# Fitting an antibody to a GIY-YIG protein

A tyrosine on a beta strand, with hydrophobic neighbours and charged residues around the rim, marks this site on a bacterial GIY-YIG domain-containing protein. The binder is an antibody Fv. All structures and binding effects here are model predictions, and experiments might show otherwise.

Target: MYYVYILRSSKSNILYYGYTEDLKKRFNEHNNGKSKFTKGHLPWKLVFYCAFVNKQKAKDFELYLKSGSGKAFVYKRLVDVALVKDVKGNE

Starting design: VH: EVQLVQSGAEVKKPGSSVKVSCKASGGTLLDSYISWVRQAPGQGLEWMGGILVFVDQTNYAQKFQGRVTITADESTSTAYMELSSLRSEDTAVYYCARSREFGFDFLLDSWGQGTLVTVSS VL: NFMLTQPHSVSESPGKTVTISCTRSSGSIGRNYVYWYQQRPGSAPTTVIYRNNKRPSGVPDRFSGSIDSSSNSASLTISGLKTEDEADYYCQSGSLAEIVIVFGGGTKLTVL

Predicted starting complex, target first:
């Protein structure tokens, strides 16, 4: 399985977007300070993940989430500022 | 489908602790977020916290922070909730409940049968 | 964080329609999905509405859910009331970013 995931820093509230083949190991590495981009913002909460059978589709989805459209999707679904309009009108 | 089976009723003294189990019957909890929800007699539902079993990540309601510990054992497909420093106000039915779509949805789509915990002198 | 406020009780006659409100105290009701649970005495809750307005398999189409942004509330509507609808009803929402689940206080529905 190939995982795409999002972490939220409890310290700074920033988001981190990642890809891994072993999510449990990678999550623990982040929270044990073993990654240079994330060690300054400990601790981290996992707020989203999905699993893909196909490696290229997982990498494509990670790239999408890091794009402007993907970040808009993340803020619409995962942070409290941007979700209002889509939920109230259509569900 | 996975069914959640909880441990039996307990009677406890004030100041003690209780640990309630929640076992997946016919499957696993690995892909699940397991919540613990309590209900005092004649009262509403109250979320206590939960665990994302796959990565062993816990989240607690602020009211219970420091008194509740939620754990899971992947090898037995069992989640646990331990509540310490029990008081008479903790007399309630304790439910475990499952969500499958972590990150999109917190629907509690499967519920255990509930465990009555009575705290009395 | 926020609270979800429901009426303590509602009552209506068989065959009529009842609406149960769920008002969010802070932040927009549309921010996160709303779920509705039915609970009969001595039983665990069961889902009657998920993701604001969707019914699980086996839930009659006389159960419906809606969102009203102007009153910052969700509603459960039960038409064609039957005596077996007599139960407690809870709304639930939360915050995905903070990983928090919040229940409404519950509404006792009596069918007279």
């Amino acid at each position: 399985m190939y995982y795409v995931y999002i972490l939220r820093s409890s310290k700074s509230n920033i988001l981190y977007y990642g890809y891994t083949e072993d999510l449990k190991k990678r999550f623990n590495e982040h929270n044990n300070g073993k990654s240079k981009f994330t060690k300054g913002h400990l601790p981290w909460k996992l707020v989203f993940y999905c699993a893909f059978v196909n490696k290229q589709k997982a990498k494509d989805f990670e790239l999408y989430l890091k794009s402007g459209s993907g970040k808009a999707f993340v803020y619409k679904r995962l942070v409290d500022v941007a979700l209002v309009k889509d939920v109230k009108g259509n569900e | 489908e996975v069914q959640l089976v909880q441990s039996g009723a307990e009677v406890k003294k004030p100041g003690s602790s209780v640990k309630v189990s929640c076992k997946a019957s016919g499957g696993t909890l690995l892909d699940s977020y397991i919540s613990w929800v309590r209900q005092a007699p004649g009262q509403g539902l109250e979320w206590m916290g939960g665990i994302l079993v796959f990565v062993d990540q816990t989240n607690y309601a602020q009211k219970f922070q420091g008194r509740v510990t939620i754990t899971a054992d992947e090898s037995t497909s069992t989640a646990y909730m331990e509540l310490s420093s029990l008081r008479s106000e903790d007399t309630a039915v304790y439910y475990c409940a499952r969500s499958r779509e972590f990150g999109f949805d917190f629907l509690l789509d499967s519920w255990g049968q509930g465990t009555l915990v009575t705290v009395s002198s | 964080n926020f609270m979800l406020t429901q009426p303590h009780s509602v009552s209506e006659s068989p065959g009529k329609t009842v609406t149960i409100s769920c008002t969010r105290s802070s932040g927009s009701i549309g921010r996160n999905y709303v779920y509705w649970y039915q609970q009969r005495p001595g039983s665990a809750p069961t889902t009657v509405i998920y993701r604001n307005n969707k019914r699980p398999s086996g839930v009659p189409d006389r159960f419906s859910g809606s969102i009203d942004s102007s009153s910052n509330s969700a509603s459960l509507t039960i038409s064609g009331l039957k005596t077996e609808d007599e139960a407690d009803y809870y709304c639930q929402s939360g915050s995905l970013a903070e990983i928090v689940i919040v229940f409404g206080g519950g509404t006792k529905l009596t069918v007279l």

Binder residues carry H: (heavy) or L: (light), target residues have no prefix, and numbering is sequential along each chain. That tyrosine is Tyr49, which initially meets H:Leu52, H:Phe54 and H:Phe102. Each mutant is made from the current lead and compared with it, and only improvements carry forward.

## 1. Mutant H:F102E

Q: Is H:F102E bad news for binding?

A: Yes, predicted binding suffers badly. H:Phe102 in CDR-H3 rests against Leu46, Val47 and Tyr49, while the mutant cannot be placed reliably. A second acid beside H:Glu101 may be hard to accommodate on this hydrophobic surface.

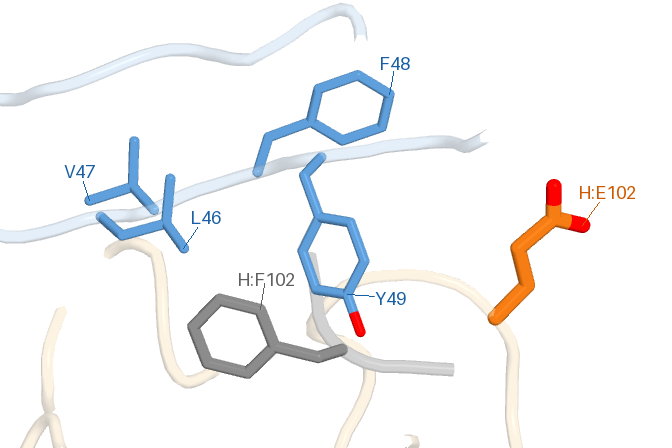
H:F102E overlaid on the earlier pose near Leu46, Val47 and Tyr49, with the old side chain gray, the new one orange and target residues blue. These views use one predicted model apiece and draw its polar contacts as dashes; the text goes by what most predictions agree on, which may be fewer bonds.

## 2. Mutant L:L96D/I99H

Q: Does L:L96D/I99H improve binding?

A: No, predicted binding is far worse. In CDR-L3, L:Leu96 grazes Leu78, and L:Ile99 grazes Leu46 and Val47. The mutant has no dependable pose. Polar groups may suit these greasy neighbours poorly, though neither edit can be blamed individually.

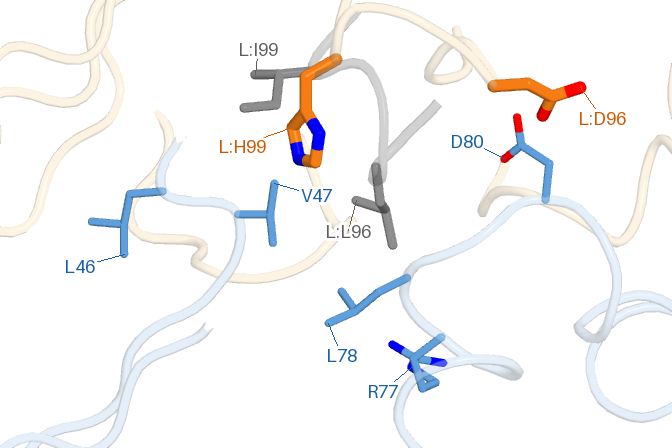
L:L96D/I99H overlaid on the earlier pose near Leu46, Val47 and Leu78.

## 3. Mutant L:S28Y

Q: Which way does affinity move with L:S28Y?

A: Predicted affinity stays put. Neither serine nor tyrosine holds a target contact from this CDR-L1 position, although elsewhere L:Leu96 settles against Leu78.

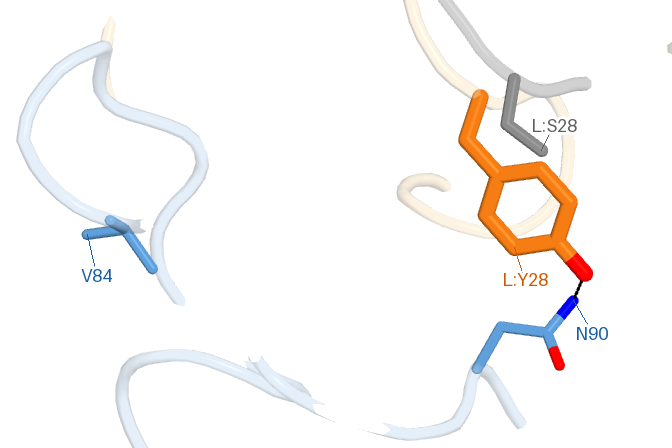
L:S28Y with Val84 and Asn90.

## 4. Mutant H:F102G/L:A97I

Q: May I ask whether H:F102G/L:A97I is bad news?

A: The prediction is neither good nor bad. Glycine gives up the ring's contacts, and the pose shifts. L:Ile97 trades alanine's backbone hydrogen bond to Arg8 for packing against Arg8, Val47 and Val79, which may offset the loss.

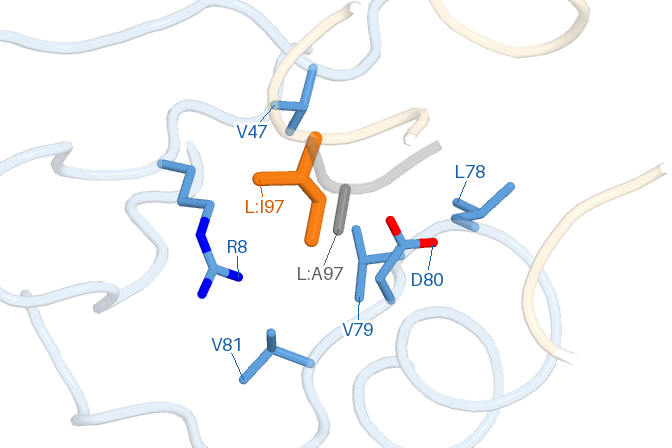
L:A97I with Arg8, Val47 and Val79.

## 5. Mutant L:K54T/E98Q

Q: How does L:K54T/E98Q affect recognition of the target?

A: Modelled recognition looks essentially the same. Neither L:Lys54 nor its replacement engages the target, and L:Gln98 only brushes Arg8, as the glutamate does.

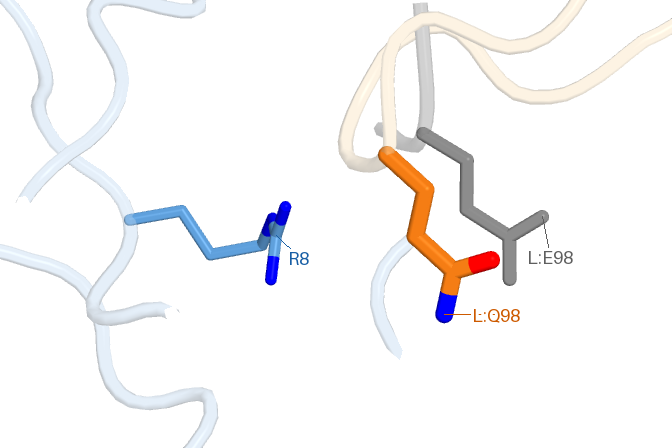
L:E98Q beside Arg8.

## 6. Mutant H:L52E/L:R31S

Q: Does H:L52E/L:R31S spell trouble for binding?

A: Yes, predicted binding falls steeply. H:Leu52 in CDR-H2 lies against Leu46 and Tyr49, while L:Arg31 only skims Asp80. The mutant's placement is uncertain. Burying a charge in place of leucine is a plausible cause, but the edits are not tested apart.

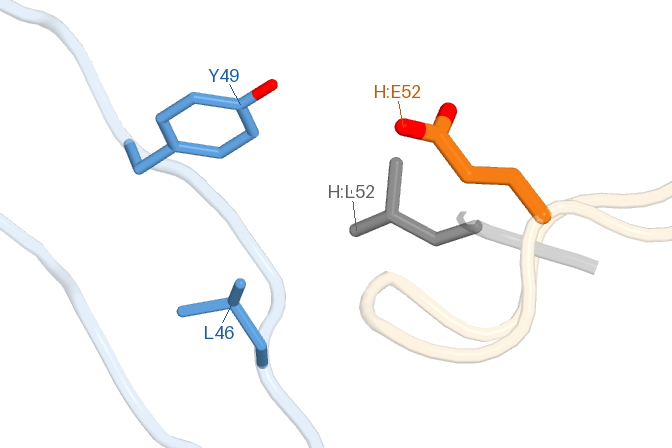
H:L52E with Leu46 and Tyr49.

## 7. Mutant L:L96F

Q: Quick question: does L:L96F bind better?

A: No, computed binding stays about the same. Leucine grazes Leu78, and the larger ring also reaches Val47, Val79 and Asp80, all only lightly. Elsewhere, H:Val55 picks up Leu23.

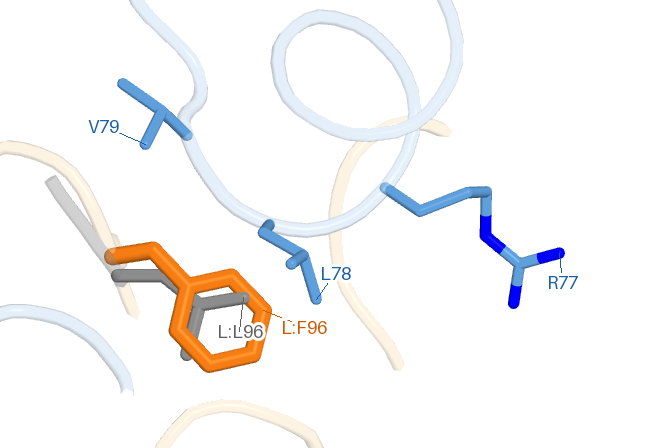
L:L96F with Arg77, Leu78 and Val79.

## 8. Mutant H:D31H

Q: In which direction does H:D31H move affinity?

A: Upward, by prediction, and this mutant becomes the current lead. H:Asp31 in CDR-H1 hardly reaches Tyr49, whereas histidine lies against it and forms a hydrogen bond. A polar ring probably suits tyrosine, which offers both an aromatic face and a hydroxyl.

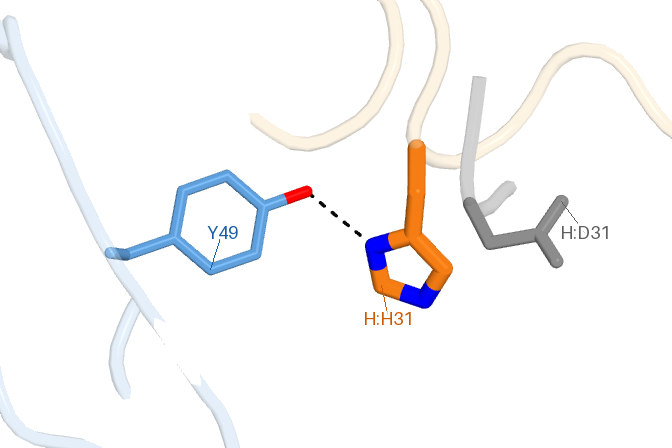
H:D31H beside Tyr49.

## 9. Mutant L:L96F

Q: Would L:L96F be bad news for the new lead?

A: No, the prediction is neutral. Phenylalanine replaces light contacts at Val47, Leu78 and Asp80 with firmer packing against Leu78. H:Asn59 gains a hydrogen bond to Lys45 and L:Ala97 leans on Arg8, yet these additions bring no clear benefit.

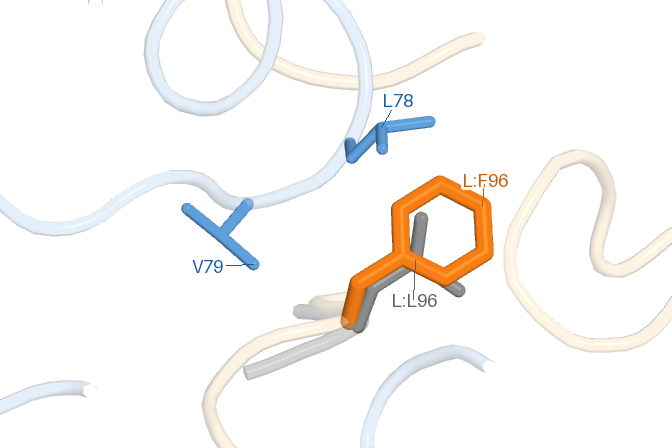
L:L96F with Leu78 and Val79.

## 10. Mutant H:Q57S/L:S95G

Q: What does H:Q57S/L:S95G do to recognition?

A: Predicted recognition suffers. H:Gln57 spans Phe27, Lys45 and Leu46 and hydrogen-bonds to the Leu46 backbone, while serine keeps only Phe27. L:Gly95 loses a faint Asp80 contact, the pose shifts, and H:Phe102 gains Phe48. Losing glutamine's reach may explain the drop, though either edit could contribute.

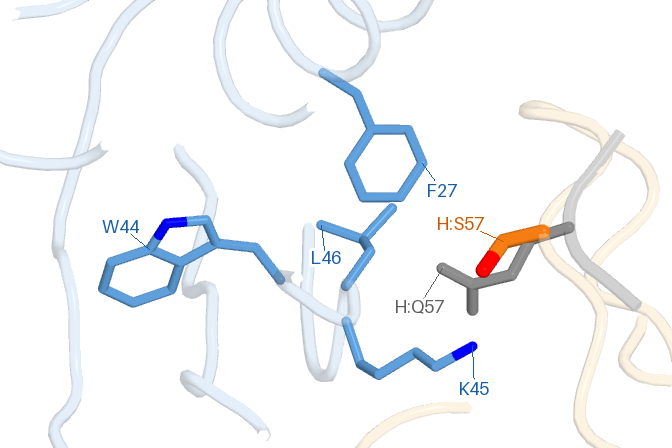
H:Q57S with Phe27, Lys45 and Leu46.

## 11. Mutant H:F54I

Q: Honestly, is H:F54I bad news?

A: No, good news: predicted binding rises, and the edit is kept. Isoleucine meets the same Tyr3, Leu23 and Tyr49 as the ring. H:Val55 gains Leu23 and H:Asp56 forms a salt bridge with Lys24, while H:Leu52 loses Tyr49. The smaller side chain may let CDR-H2 settle more snugly.

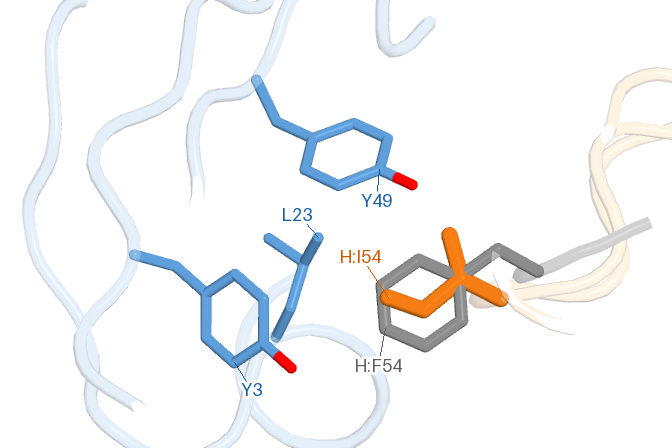
H:F54I with Tyr3, Leu23 and Tyr49.

## 12. Mutant H:E101A/F102E

Q: Does H:E101A/F102E make the antibody bind better?

A: Yes, predicted binding goes up, and both edits join the current lead. H:Glu101 has no stable contact, but alanine rests on Tyr49. The pose shifts, and H:Glu102 leaves the ring's partners Leu46 and Val47 to lie along Tyr49, Cys50 and Ala51, hydrogen-bonding to the Ala51 backbone.

H:Gly103 now pairs backbone to backbone with Tyr49, H:Phe104 gains Phe73 and L:Tyr33 gains Arg77, while H:Gln57 loses Phe27. H:F102E alone fares badly in the starting design, so removing the adjacent acid may let the loop reseat, although the intervening edits could also matter.

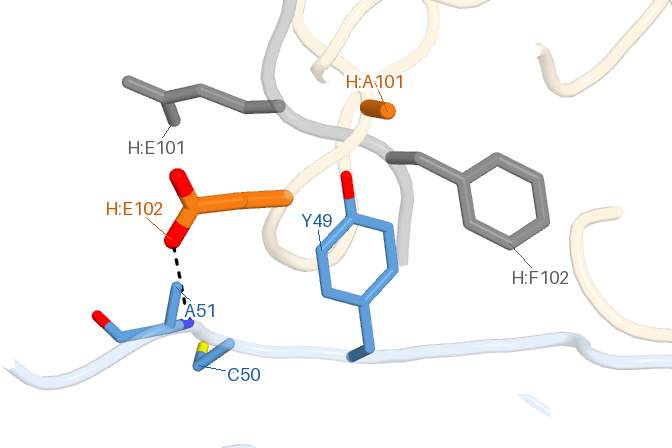
H:E101A/F102E with Tyr49, Cys50 and Ala51, the old binder overlaid on the new pose.

## 13. Mutant H:L52I/D56E

Q: Where does affinity go with H:L52I/D56E?

A: Predicted affinity climbs, and both edits are kept. H:Ile52 touches Leu46 more lightly than leucine, H:Glu56 preserves the Lys24 salt bridge, and H:Gln57 regains Phe27. The longer acid might give the loop useful slack, but the contacts single out neither edit.

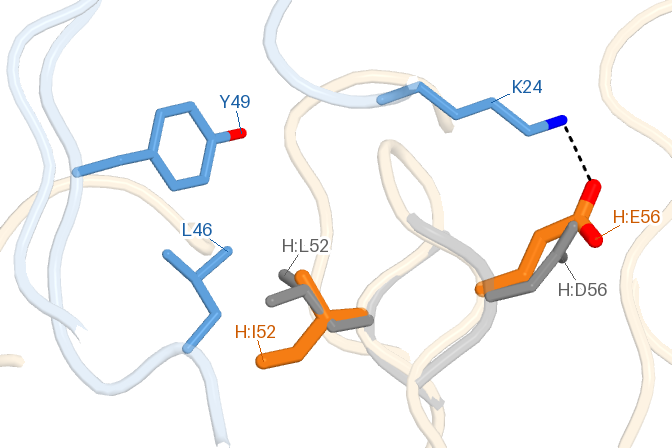
H:L52I/D56E with Lys24, Leu46 and Tyr49.

## 14. Mutant L:E98T

Q: Might L:E98T be bad news for binding?

A: No, it is predicted to be neither good nor bad. L:Glu98 now has a salt bridge with Arg8, which threonine merely brushes. H:Glu102 also loses Cys50, but a backbone hydrogen bond from H:Thr58 to Lys45 and contact between L:Leu96 and Leu78 may compensate.

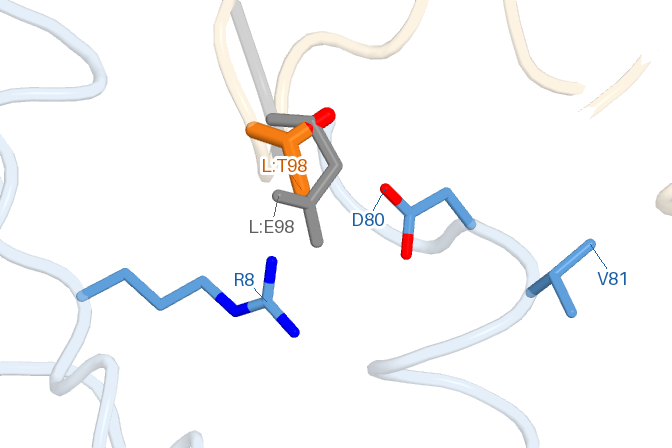
L:E98T with Arg8, Asp80 and Val81.

## 15. Mutant L:G94A

Q: What is the effect of L:G94A on recognition?

A: Computed recognition is essentially unchanged. Glycine scarcely reaches Asp80 and alanine makes no lasting contact, so little seems to be at stake.

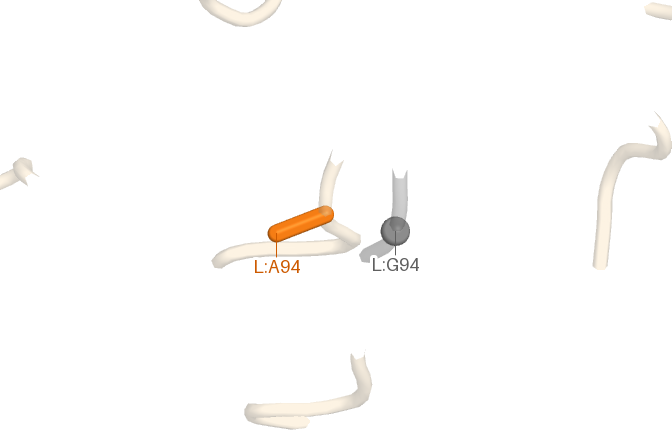
L:G94A, with no target residue close enough to draw.

## 16. Mutant L:L96I

Q: Plainly put, does L:L96I hurt binding?

A: No, the predicted effect is neutral. Isoleucine keeps leucine's contact with Arg77 and adds Leu78, while H:Glu102 loses Cys50. This position appears to accept several hydrophobic shapes.

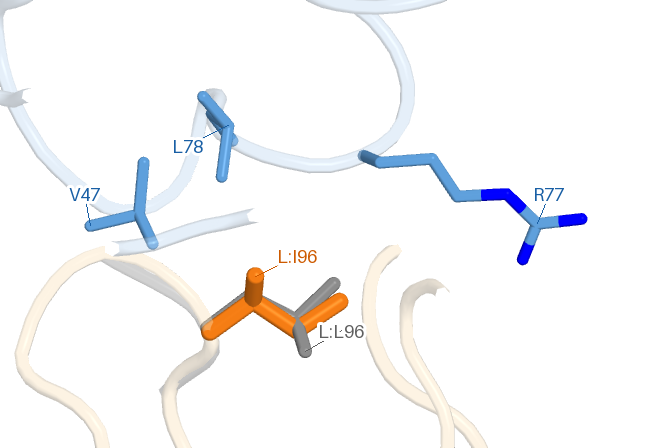
L:L96I with Val47, Arg77 and Leu78.

## 17. Mutant L:A97G

Q: Does L:A97G strengthen binding?

A: No, modelled binding stays about level. The backbone hydrogen bond to Arg8 needs no side chain and survives. Contact with Val81 goes with the methyl group, while L:Leu96 gains Leu78.

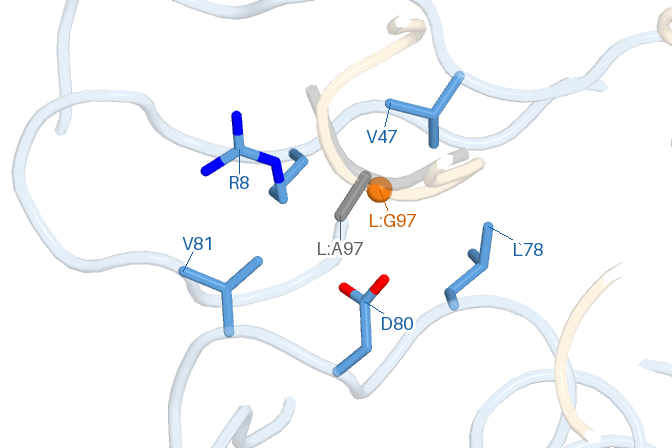
L:A97G with Arg8, Leu78 and Val81.

## What this target wants

The best design is mutant 13, carrying H:D31H/L52I/F54I/D56E/E101A/F102E. It is predicted to bind far better than the start, with a confidently modelled interface.

Final design: VH: EVQLVQSGAEVKKPGSSVKVSCKASGGTLLHSYISWVRQAPGQGLEWMGGIIVIVEQTNYAQKFQGRVTITADESTSTAYMELSSLRSEDTAVYYCARSRAEGFDFLLDSWGQGTLVTVSS VL: NFMLTQPHSVSESPGKTVTISCTRSSGSIGRNYVYWYQQRPGSAPTTVIYRNNKRPSGVPDRFSGSIDSSSNSASLTISGLKTEDEADYYCQSGSLAEIVIVFGGGTKLTVL

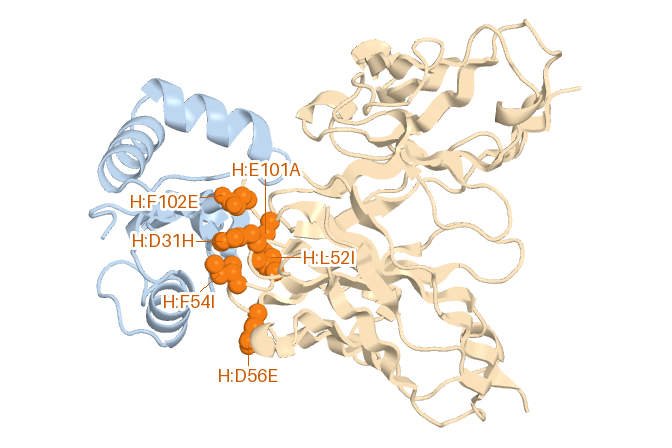
The final complex, with the target pale blue, the binder pale orange and side chains that differ from the start as orange spheres.

The predictions favor surrounding Tyr49 with a polar ring at H:His31, a compact hydrophobe at H:Ile54 and a small side chain at H:Ala101. They also favor hydrogen bonds to the strand's backbone: H:Gln57 and H:Glu102 reach Leu46 and Ala51 with long polar side chains, and H:Gly103 pairs with Tyr49. Hydrophobic H:Val55 and H:Phe104 cover the neighbouring helices, while an acid at H:Glu56 meets Lys24.

The light chain lines the rim around Arg8 and Arg77 to Val81, where many edits are tolerated but none clearly helps. The combinations to avoid are those that put polar residues at L:Leu96 and L:Ile99, charge the H:Ile52 position or shorten H:Gln57, although each warning comes from a double mutant. Context matters too: H:Glu102 is disfavored beside H:Glu101 in the start, yet favored together with H:Ala101 in a later lead.